# Designing a minibinder against a universal stress family protein

Target, a universal stress family protein from Rhodobacterales: MYKNILVPVAVDHGPHLGEVLGVARAVRAEGGTITVLTVAEAIPPYVSQYLPEGQDAKARDMIREELEGEFQDSPDVEVRVVTGHAGMTIVDFAKTHGVDCIVMHSHRPGLQDYFLGSTAARVVRHAPCSVHVVR

Starting minibinder, 94 residues: MKKLFDDDEKLERLMTRAFLFMLYAYYDGDEEELKKAKKKFEDAFKEYFGDDEAYEFFNDYSDEFYDIISQLARVLSEEEIEEFLKKFKEYLED

This is the structural model for those sequences.
């Protein structure tokens, strides 16, 4: 069982959230922690140049508020929202926070047999800990 | 426009056309524009990689594109999105 579980979720996490949380709670050691992490991709310059100033920060604030509201009745879960490239940021977060298990969903499990979604593939390849991919 | 992938013009063209294709797919827009965007993406893919595996490339980057589009959808009105698409298409006509 794991003491420090990271649950990365997409900004449009939809129906998959319940599945990944269910697994995380099932493998959590007594007194263990669960962190739900959403990584908002940095908006690249070829897009951001067409946006009014501050709209990227506003979008991230709205995402954070949505997640905090969704988990306000879940005291067993800590929620974090950060900006970065999702795969790299999840791996770096796991390294710097002593994460011992990552529980995440595969975005496109049926299309390429052994090719996970780009985020999941990077996490599985580079994670410093156990990774449980929910299909 | 400043190059985003070092001095690799072909890669920049590929990434921007992939993004446009995803924008049209996300907003469930004009079928003719979606077909055009898909074609431009596929042509740019063949130009860069020399083969027809555009579908696999698109799947590998789809998470990033959906994330960015989801962020835009939270802060832009439908009118602002239409204006954004118009400006972006003008850029890609080069």
């Amino acid at each position: 069982m794991y003491k420090n579980i990271l649950v990365p979720v997409a900004v449009d996490h939809g129906p998959h959230l319940g599945e990944v949380l269910g697994v995380a709670r099932a493998v959590r050691a007594e007194g263990g922690t669960i962190t739900v992490l959403t990584v908002a991709e940095a908006i690249p310059p070829y897009v951001s140049q067409y946006l009014p100033e501050g709209q990227d920060a506003k979008a991230r604030d709205m995402i954070r508020e949505e997640l905090e509201g969704e988990f306000q009745d879940s005291p067993d879960v800590e929620v974090r929202v950060v900006t970065g490239h999702a795969g790299m940021t999840i791996v770096d977060f796991a390294k710097t926070h002593g994460v011992d298990c990552i529980v995440m969903h595969s975005h496109r499990p049926g299309l390429q047999d052994y090719f996970l979604g780009s985020t999941a593939a990077r996490v599985v390849r580079h994670a410093p800990c156990s990774v449980h991919v929910v299909r | 426009m400043k190059k985003l992938f070092d001095d690799d013009e072909k890669l920049e063209r590929l990434m921007t056309r992939a993004f446009l294709f995803m924008l049209y797919a996300y907003y469930d827009g004009d079928e003719e524009e979606l077909k055009k965007a898909k074609k431009k993406f596929e042509d740019a893919f063949k130009e860069y990689f020399g083969d027809d595996e555009a579908y696999e490339f698109f799947n590998d980057y789809s998470d990033e594109f959906y994330d960015i589009i989801s962020q835009l959808a939270r802060v832009l009105s439908e009118e602002e999105i239409e204006e954004f698409l118009k400006k972006f298409k003008e850029y890609l006509e080069d």

The site combined helix, strand and loop. The binder's helix 3 ran past the target's Ser118, Thr119, Val11 and Glu41 toward its Gln55, while helices 1 and 4 met its Tyr46, Val47 and Tyr50.

All structures and outcomes here were computed, and no affinity was measured. Each variant was made by changing binder residues in the incumbent, the best design so far, and was compared with it.

## Helix 3 and the target's polar groups

Through Asp63 to Glu and Arg74 to Lys the binder was modified, and its predicted affinity held about steady. The longer Glu63 kept a hydrogen bond to the target's Thr119 and reached its Arg108 in a salt bridge. Lys74 preserved the salt bridge to the target's Glu66 but lost the hydrogen bond to its Val11 backbone. Gains and losses may have cancelled, and the starting design remained the incumbent.

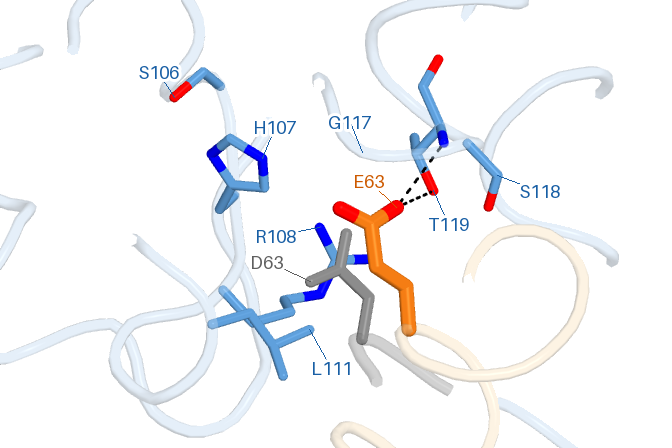
Asp63 to Glu near the target's Arg108 and Thr119, with the old side chain gray, the new one orange and target residues blue. In every panel, a dashed line is a polar contact in that particular model; the text counts only contacts that most of the models share.

Here Glu56 to Val and Glu64 to Arg kept predicted binding about level. Position 56 had no lasting contact either way. Arg64 replaced a like-charge encounter with the target's Glu41 by a salt bridge and hydrogen-bonded to its His85. The contacts did not explain why this brought no gain, and neither change was kept.

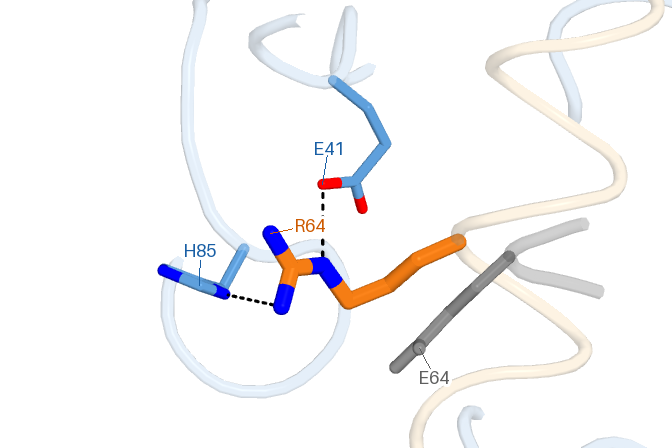
Glu64 to Arg beside the target's Glu41 and His85.

With Asp67 to Glu and Gln71 to His engineered in, the binder was modelled as a looser partner. No reliable pose emerged, leaving only the old contacts to interpret. Asp67 had rested against the target's Val11 and Glu41, and Gln71 had hydrogen-bonded to the Glu41 backbone, a geometry histidine may not have reproduced. The incumbent stood.

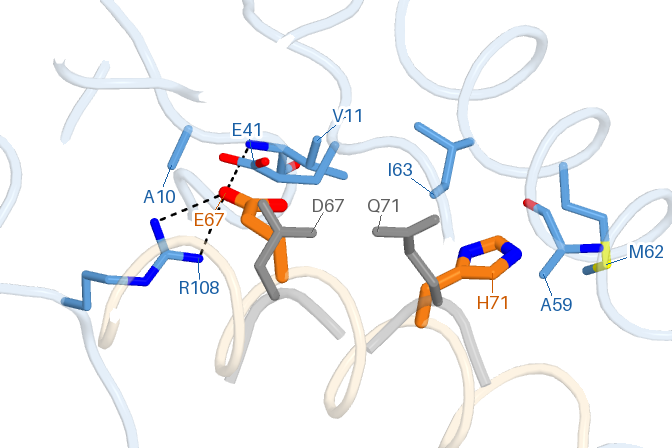
Asp67 to Glu and Gln71 to His near the target's Val11, Glu41 and Ile63.

Leu4 to Gln with Gln71 to Leu was expected to weaken binding, and was discarded. The complex could not be placed with confidence. Since Leu4 had no steady target contact, suspicion fell on position 71: leucine could offer a hydrophobic surface to the target's Ala40 and Ile63, but no side-chain hydrogen bond.

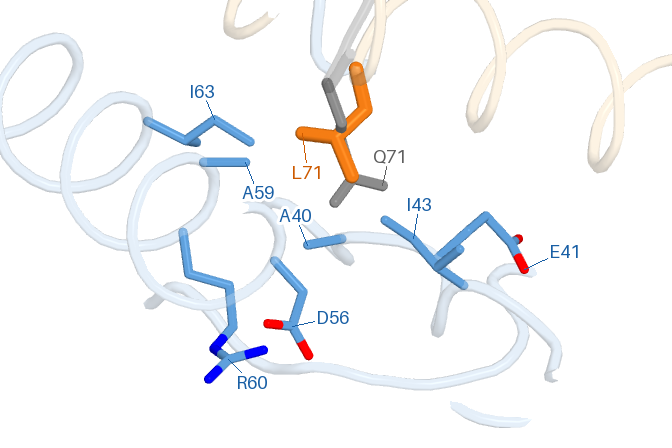
Gln71 to Leu among the target's Ala40, Glu41 and Ile63.

## Helix 3 and its flanking helices

Once Phe19 to Leu, Glu64 to Val and Asp67 to His were introduced, the binder was predicted to bind more loosely. Its pose was uncertain. Helix 1 had given up an aromatic ring against the target's Val47, while two neighbours of its Glu41 changed shape and charge. No single cause could be isolated, and the incumbent stayed.

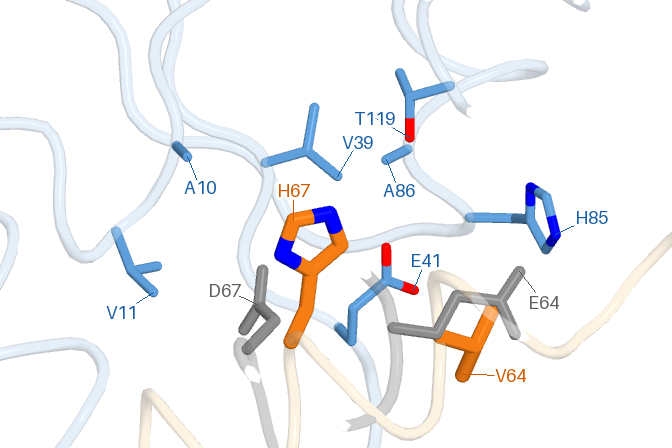
Glu64 to Val and Asp67 to His around the target's Val11 and Glu41.

As a result of Thr16 to Val, Asp67 to Ser and Arg74 to Asp, predicted affinity decreased. This rejected variant had no dependable pose. Valine roughly preserved threonine's shape beside the target's Tyr46, and serine shortened position 67. The likelier liability was Asp74, which put an acid where arginine had paired with the target's Glu66.

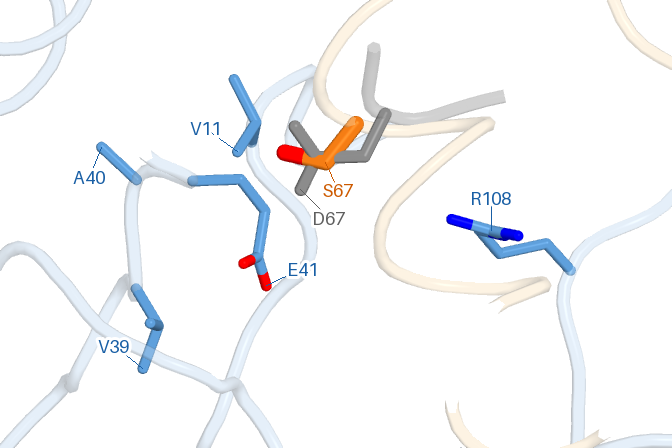
Asp67 to Ser near the target's Val11 and Glu41.

Through Met15 to Glu, Ile68 to Leu and Gln71 to Phe the binder was altered, and its predicted affinity fell. Its placement was unresolved. Met15 had only grazed the target's Tyr46, whereas Ile68 had fitted against its Glu41, Ile43 and Pro44. Reshaping that contact while losing the Gln71 hydrogen bond plausibly cost more. Nothing was retained.

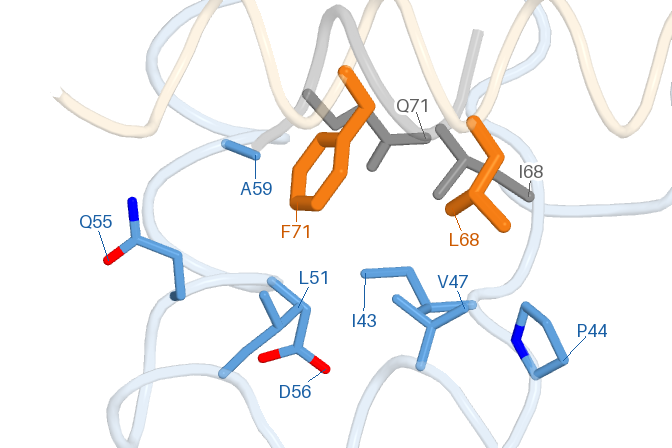
Ile68 to Leu and Gln71 to Phe near the target's Ile43, Pro44 and Ala59.

Here Gln71 to Glu and Leu72 to Phe lowered predicted binding, and were dropped. No trustworthy pose was found. Glutamate has glutamine's shape but lacks its hydrogen-bond donor, and it brought charge toward the target's hydrophobic Ala40 and Ile63. Phenylalanine may also have crowded the target's Leu51, which Leu72 had touched.

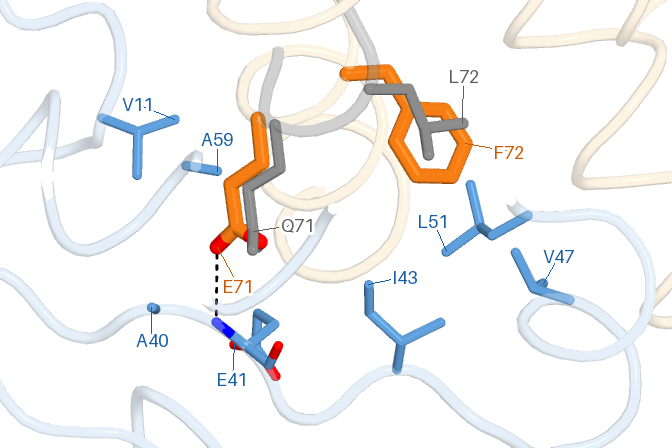
Gln71 to Glu and Leu72 to Phe near the target's Glu41, Ile43 and Leu51.

With Met1 to Ala, Asn59 to Leu and Val75 to Leu engineered in, the binder was modelled as an essentially unchanged partner. Position 1 stayed clear of the interface. Leu59 hydrogen-bonded through its backbone to the target's Ser118, and Leu75 met the same target residues as valine: Gln55, Lys58 and Ala59. Extra bulk apparently added little, and the incumbent remained.

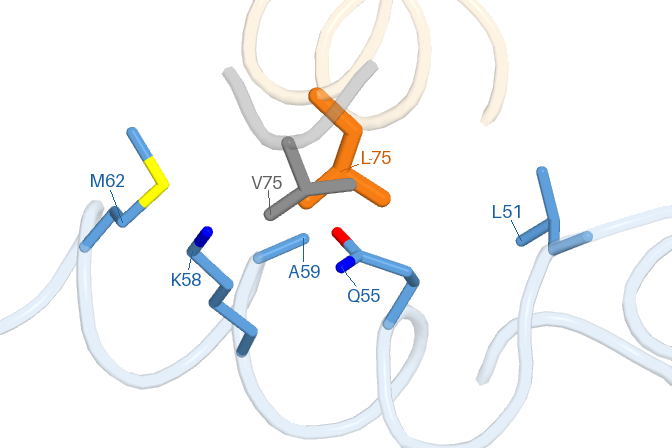
Val75 to Leu against the target's Gln55, Lys58 and Ala59.

Glu56 to Met, Tyr66 to Lys and Asp67 to Tyr were together expected to weaken binding. The variant lacked a credible pose and was set aside. Position 56 had been away from the target, but Lys66 placed positive charge where tyrosine had brushed the target's Arg108, and Tyr67 may have been too large beside its Val11 and Glu41.

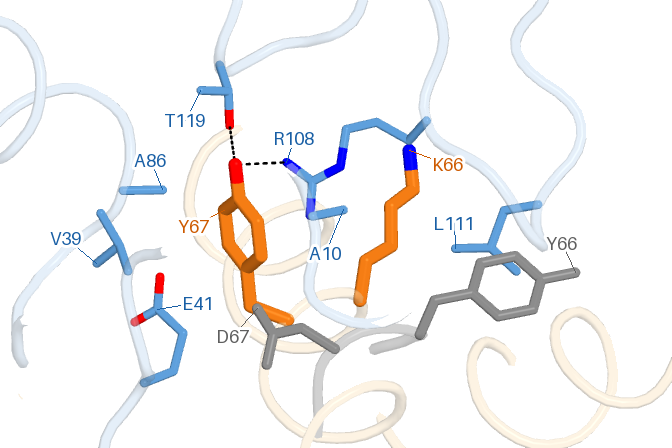
Tyr66 to Lys and Asp67 to Tyr near the target's Glu41, Arg108 and Leu111.

## Helix 4 and the target's Tyr50

Once Glu56 to Ala and Phe84 to His were introduced, the binder was predicted to bind more loosely. The pose was doubtful and the variant was not kept. Position 56 had already tolerated valine, which pointed toward Phe84 in helix 4. It had lain against the target's Val47 and Tyr50, a hydrophobic patch probably ill suited to polar histidine.

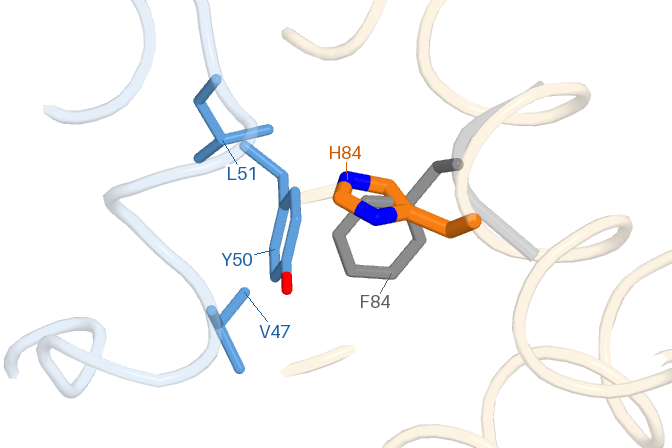
Phe84 to His, laid onto the earlier design's pose, beside the target's Val47, Tyr50 and Leu51.

As a result of Asp67 to Asn, Val75 to Ser and Phe88 to Leu, predicted affinity increased. Asn67 removed a negative charge beside the target's Glu41 and hydrogen-bonded to it. Ser75 hydrogen-bonded to the target's Gln55, and Leu88 maintained contact with its Tyr50. The binder's Phe21 and Met22 also engaged the target's loop at Tyr114 and Phe115. Credit could not be divided, and all three changes entered the new incumbent.

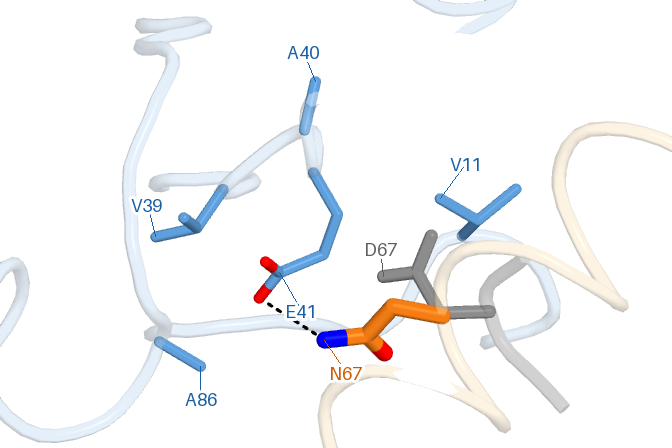
Asp67 to Asn beside the target's Val11 and Glu41.

## The target's aromatic loop and the ends of helix 3

Through Phe21 to Tyr, Tyr26 to Leu and Ser62 to Leu the binder was modified, and its predicted affinity fell. No convincing pose remained. Phe21 had touched the target's Tyr114 and Phe115, Ser62 had met that same Phe115, and Tyr26 had been peripheral. An added hydroxyl or a bulkier position 62 may have disturbed this fit, and the incumbent stood.

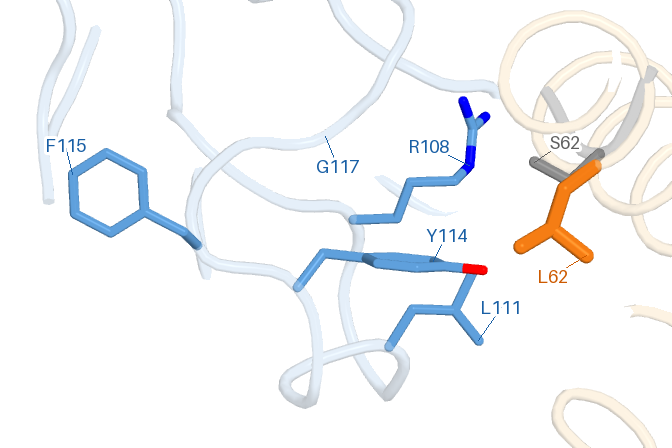
Ser62 to Leu near the target's Leu111, Tyr114 and Phe115.

Here Phe21 to Val and Leu76 to Gln lowered predicted binding, and were rejected. The pose was again unreliable. Valine was probably too short to replace Phe21 against the target's aromatic rings, while glutamine made the loop residue beside the target's Gln55 polar. Either could have been responsible.

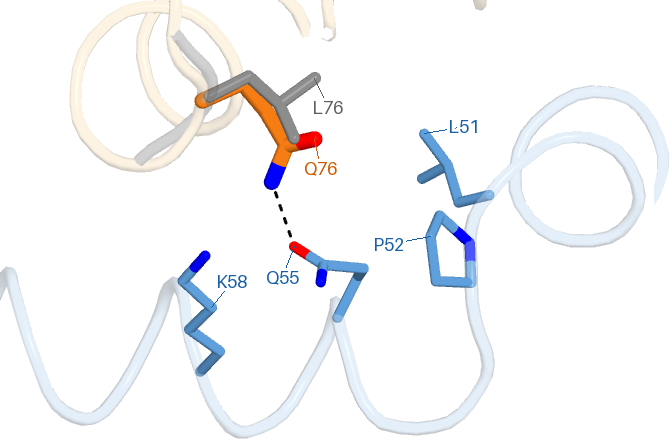
Leu76 to Gln near the target's Leu51, Pro52 and Gln55.

With Asp63 to Glu and Leu76 to Met engineered in, the binder was modelled as a tighter partner, and became the incumbent. Glu63 kept the hydrogen bonds to the target's Ser118 and Thr119, though it lost a salt bridge to its Arg108. Flexible Met76 extended beyond the target's Gln55 to its Leu51 and Pro52. Since Glu63 had earlier appeared in a neutral variant, methionine was the likelier contributor, although the background differed.

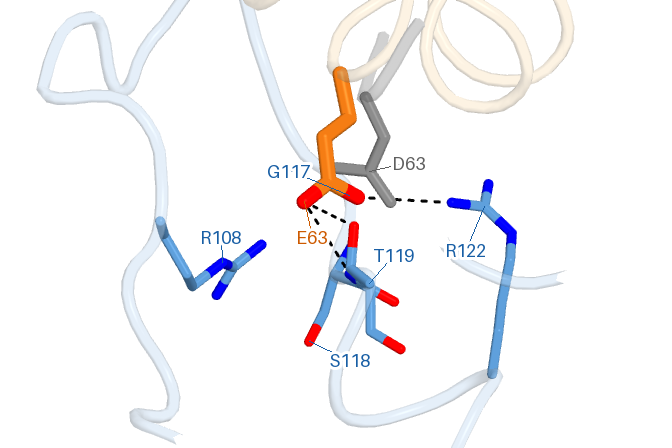
Asp63 to Glu near the target's Arg108, Ser118 and Thr119.

Phe58 to His with Glu64 to Asn was expected to weaken binding, and was not kept. His58 lost phenylalanine's contact with the target's Phe115, and the binder's Phe21 left the target's Tyr114. Asn64 still touched the target's Glu41, now without charge repulsion, so the loss of aromatic contact seemed the better explanation.

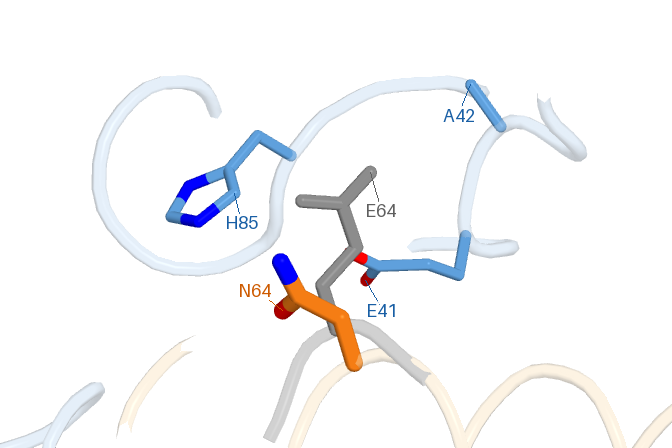
Glu64 to Asn near the target's Glu41 and His85.

## Side chains facing the target's Glu41, Tyr46 and Leu116

Once Glu64 to Ala, Phe65 to His and Arg74 to Lys were introduced, the binder was predicted to bind more tightly. Ala64 removed the like charge beside the target's Glu41, His65 added a hydrogen bond to its Tyr46, and Lys74 conserved the salt bridge to its Glu66. Earlier removals of the Glu64 charge had brought no gain, so that relief alone was an uncertain explanation. All three changes were carried forward.

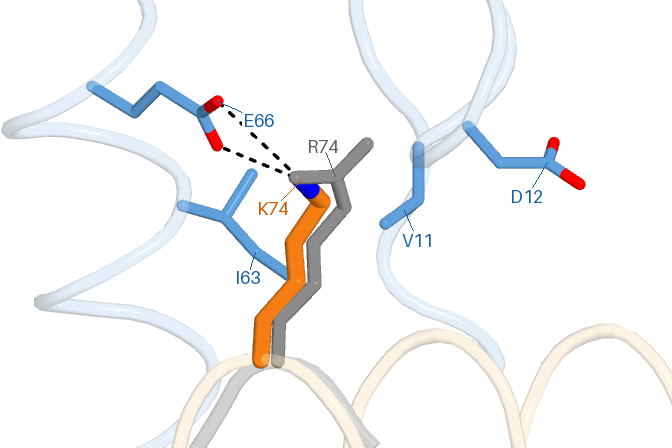
Arg74 to Lys near the target's Val11 and Glu66.

As a result of Thr16 to Val and Asn59 to Asp, predicted affinity increased, and both were kept. Val16 turned a glancing contact with the target's Tyr46 into firmer packing, although the binder's His65 lay less closely against that ring. Asp59 hydrogen-bonded to the target's backbone at Gly117 as well as Leu116, as suits a carboxylate facing backbone NH groups. Their separate effects were unknown.

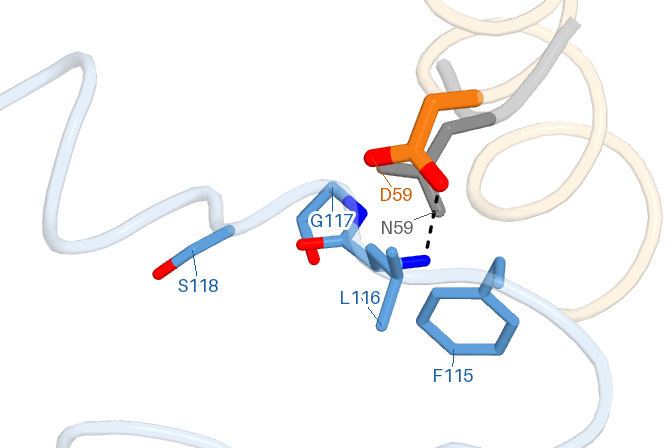
Asn59 to Asp beside the target's Leu116 and Gly117.

## What the target wants from a binder

That variant was the best overall, with a confidently modelled interface and predicted binding far better than at the start.

Final design: MKKLFDDDEKLERLMVRAFLFMLYAYYDGDEEELKKAKKKFEDAFKEYFGDDEAYEFFDDYSEAHYNIISQLAKSMSEEEIEEFLKKLKEYLED

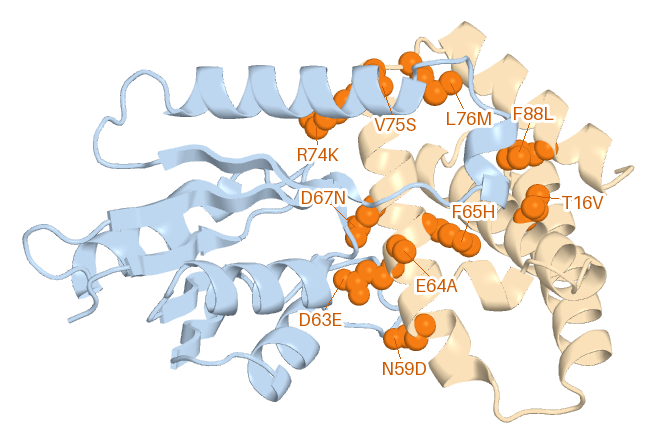
The final complex, with the target pale blue, the binder pale orange and side chains that differ from the start as orange spheres.

The predictions favored a helix 3 with precisely placed polar groups. Binder Gln71 hydrogen-bonded to the target's Glu41 backbone, with neutral Asn67 and small Ala64 nearby. Acidic binder positions 59 and 63 met the target's backbone from Leu116 to Thr119, a basic position 74 paired with its Glu66, and Ser75 and His65 hydrogen-bonded to its Gln55 and Tyr46.

Around these, the predictions favored hydrophobic cover: binder Val16 and Phe19 for the target's Tyr46 and Val47, Ile68 for its Ile43, Leu72 and Met76 for its Leu51, Phe84 and Leu88 for its Tyr50, and Phe21 for its Tyr114.

They disfavored variants that replaced binder Gln71, put a ring at 67 or an acid at 74, or exchanged Phe58 or Phe84 for histidine. Because every change came with others, these preferences remained inferences.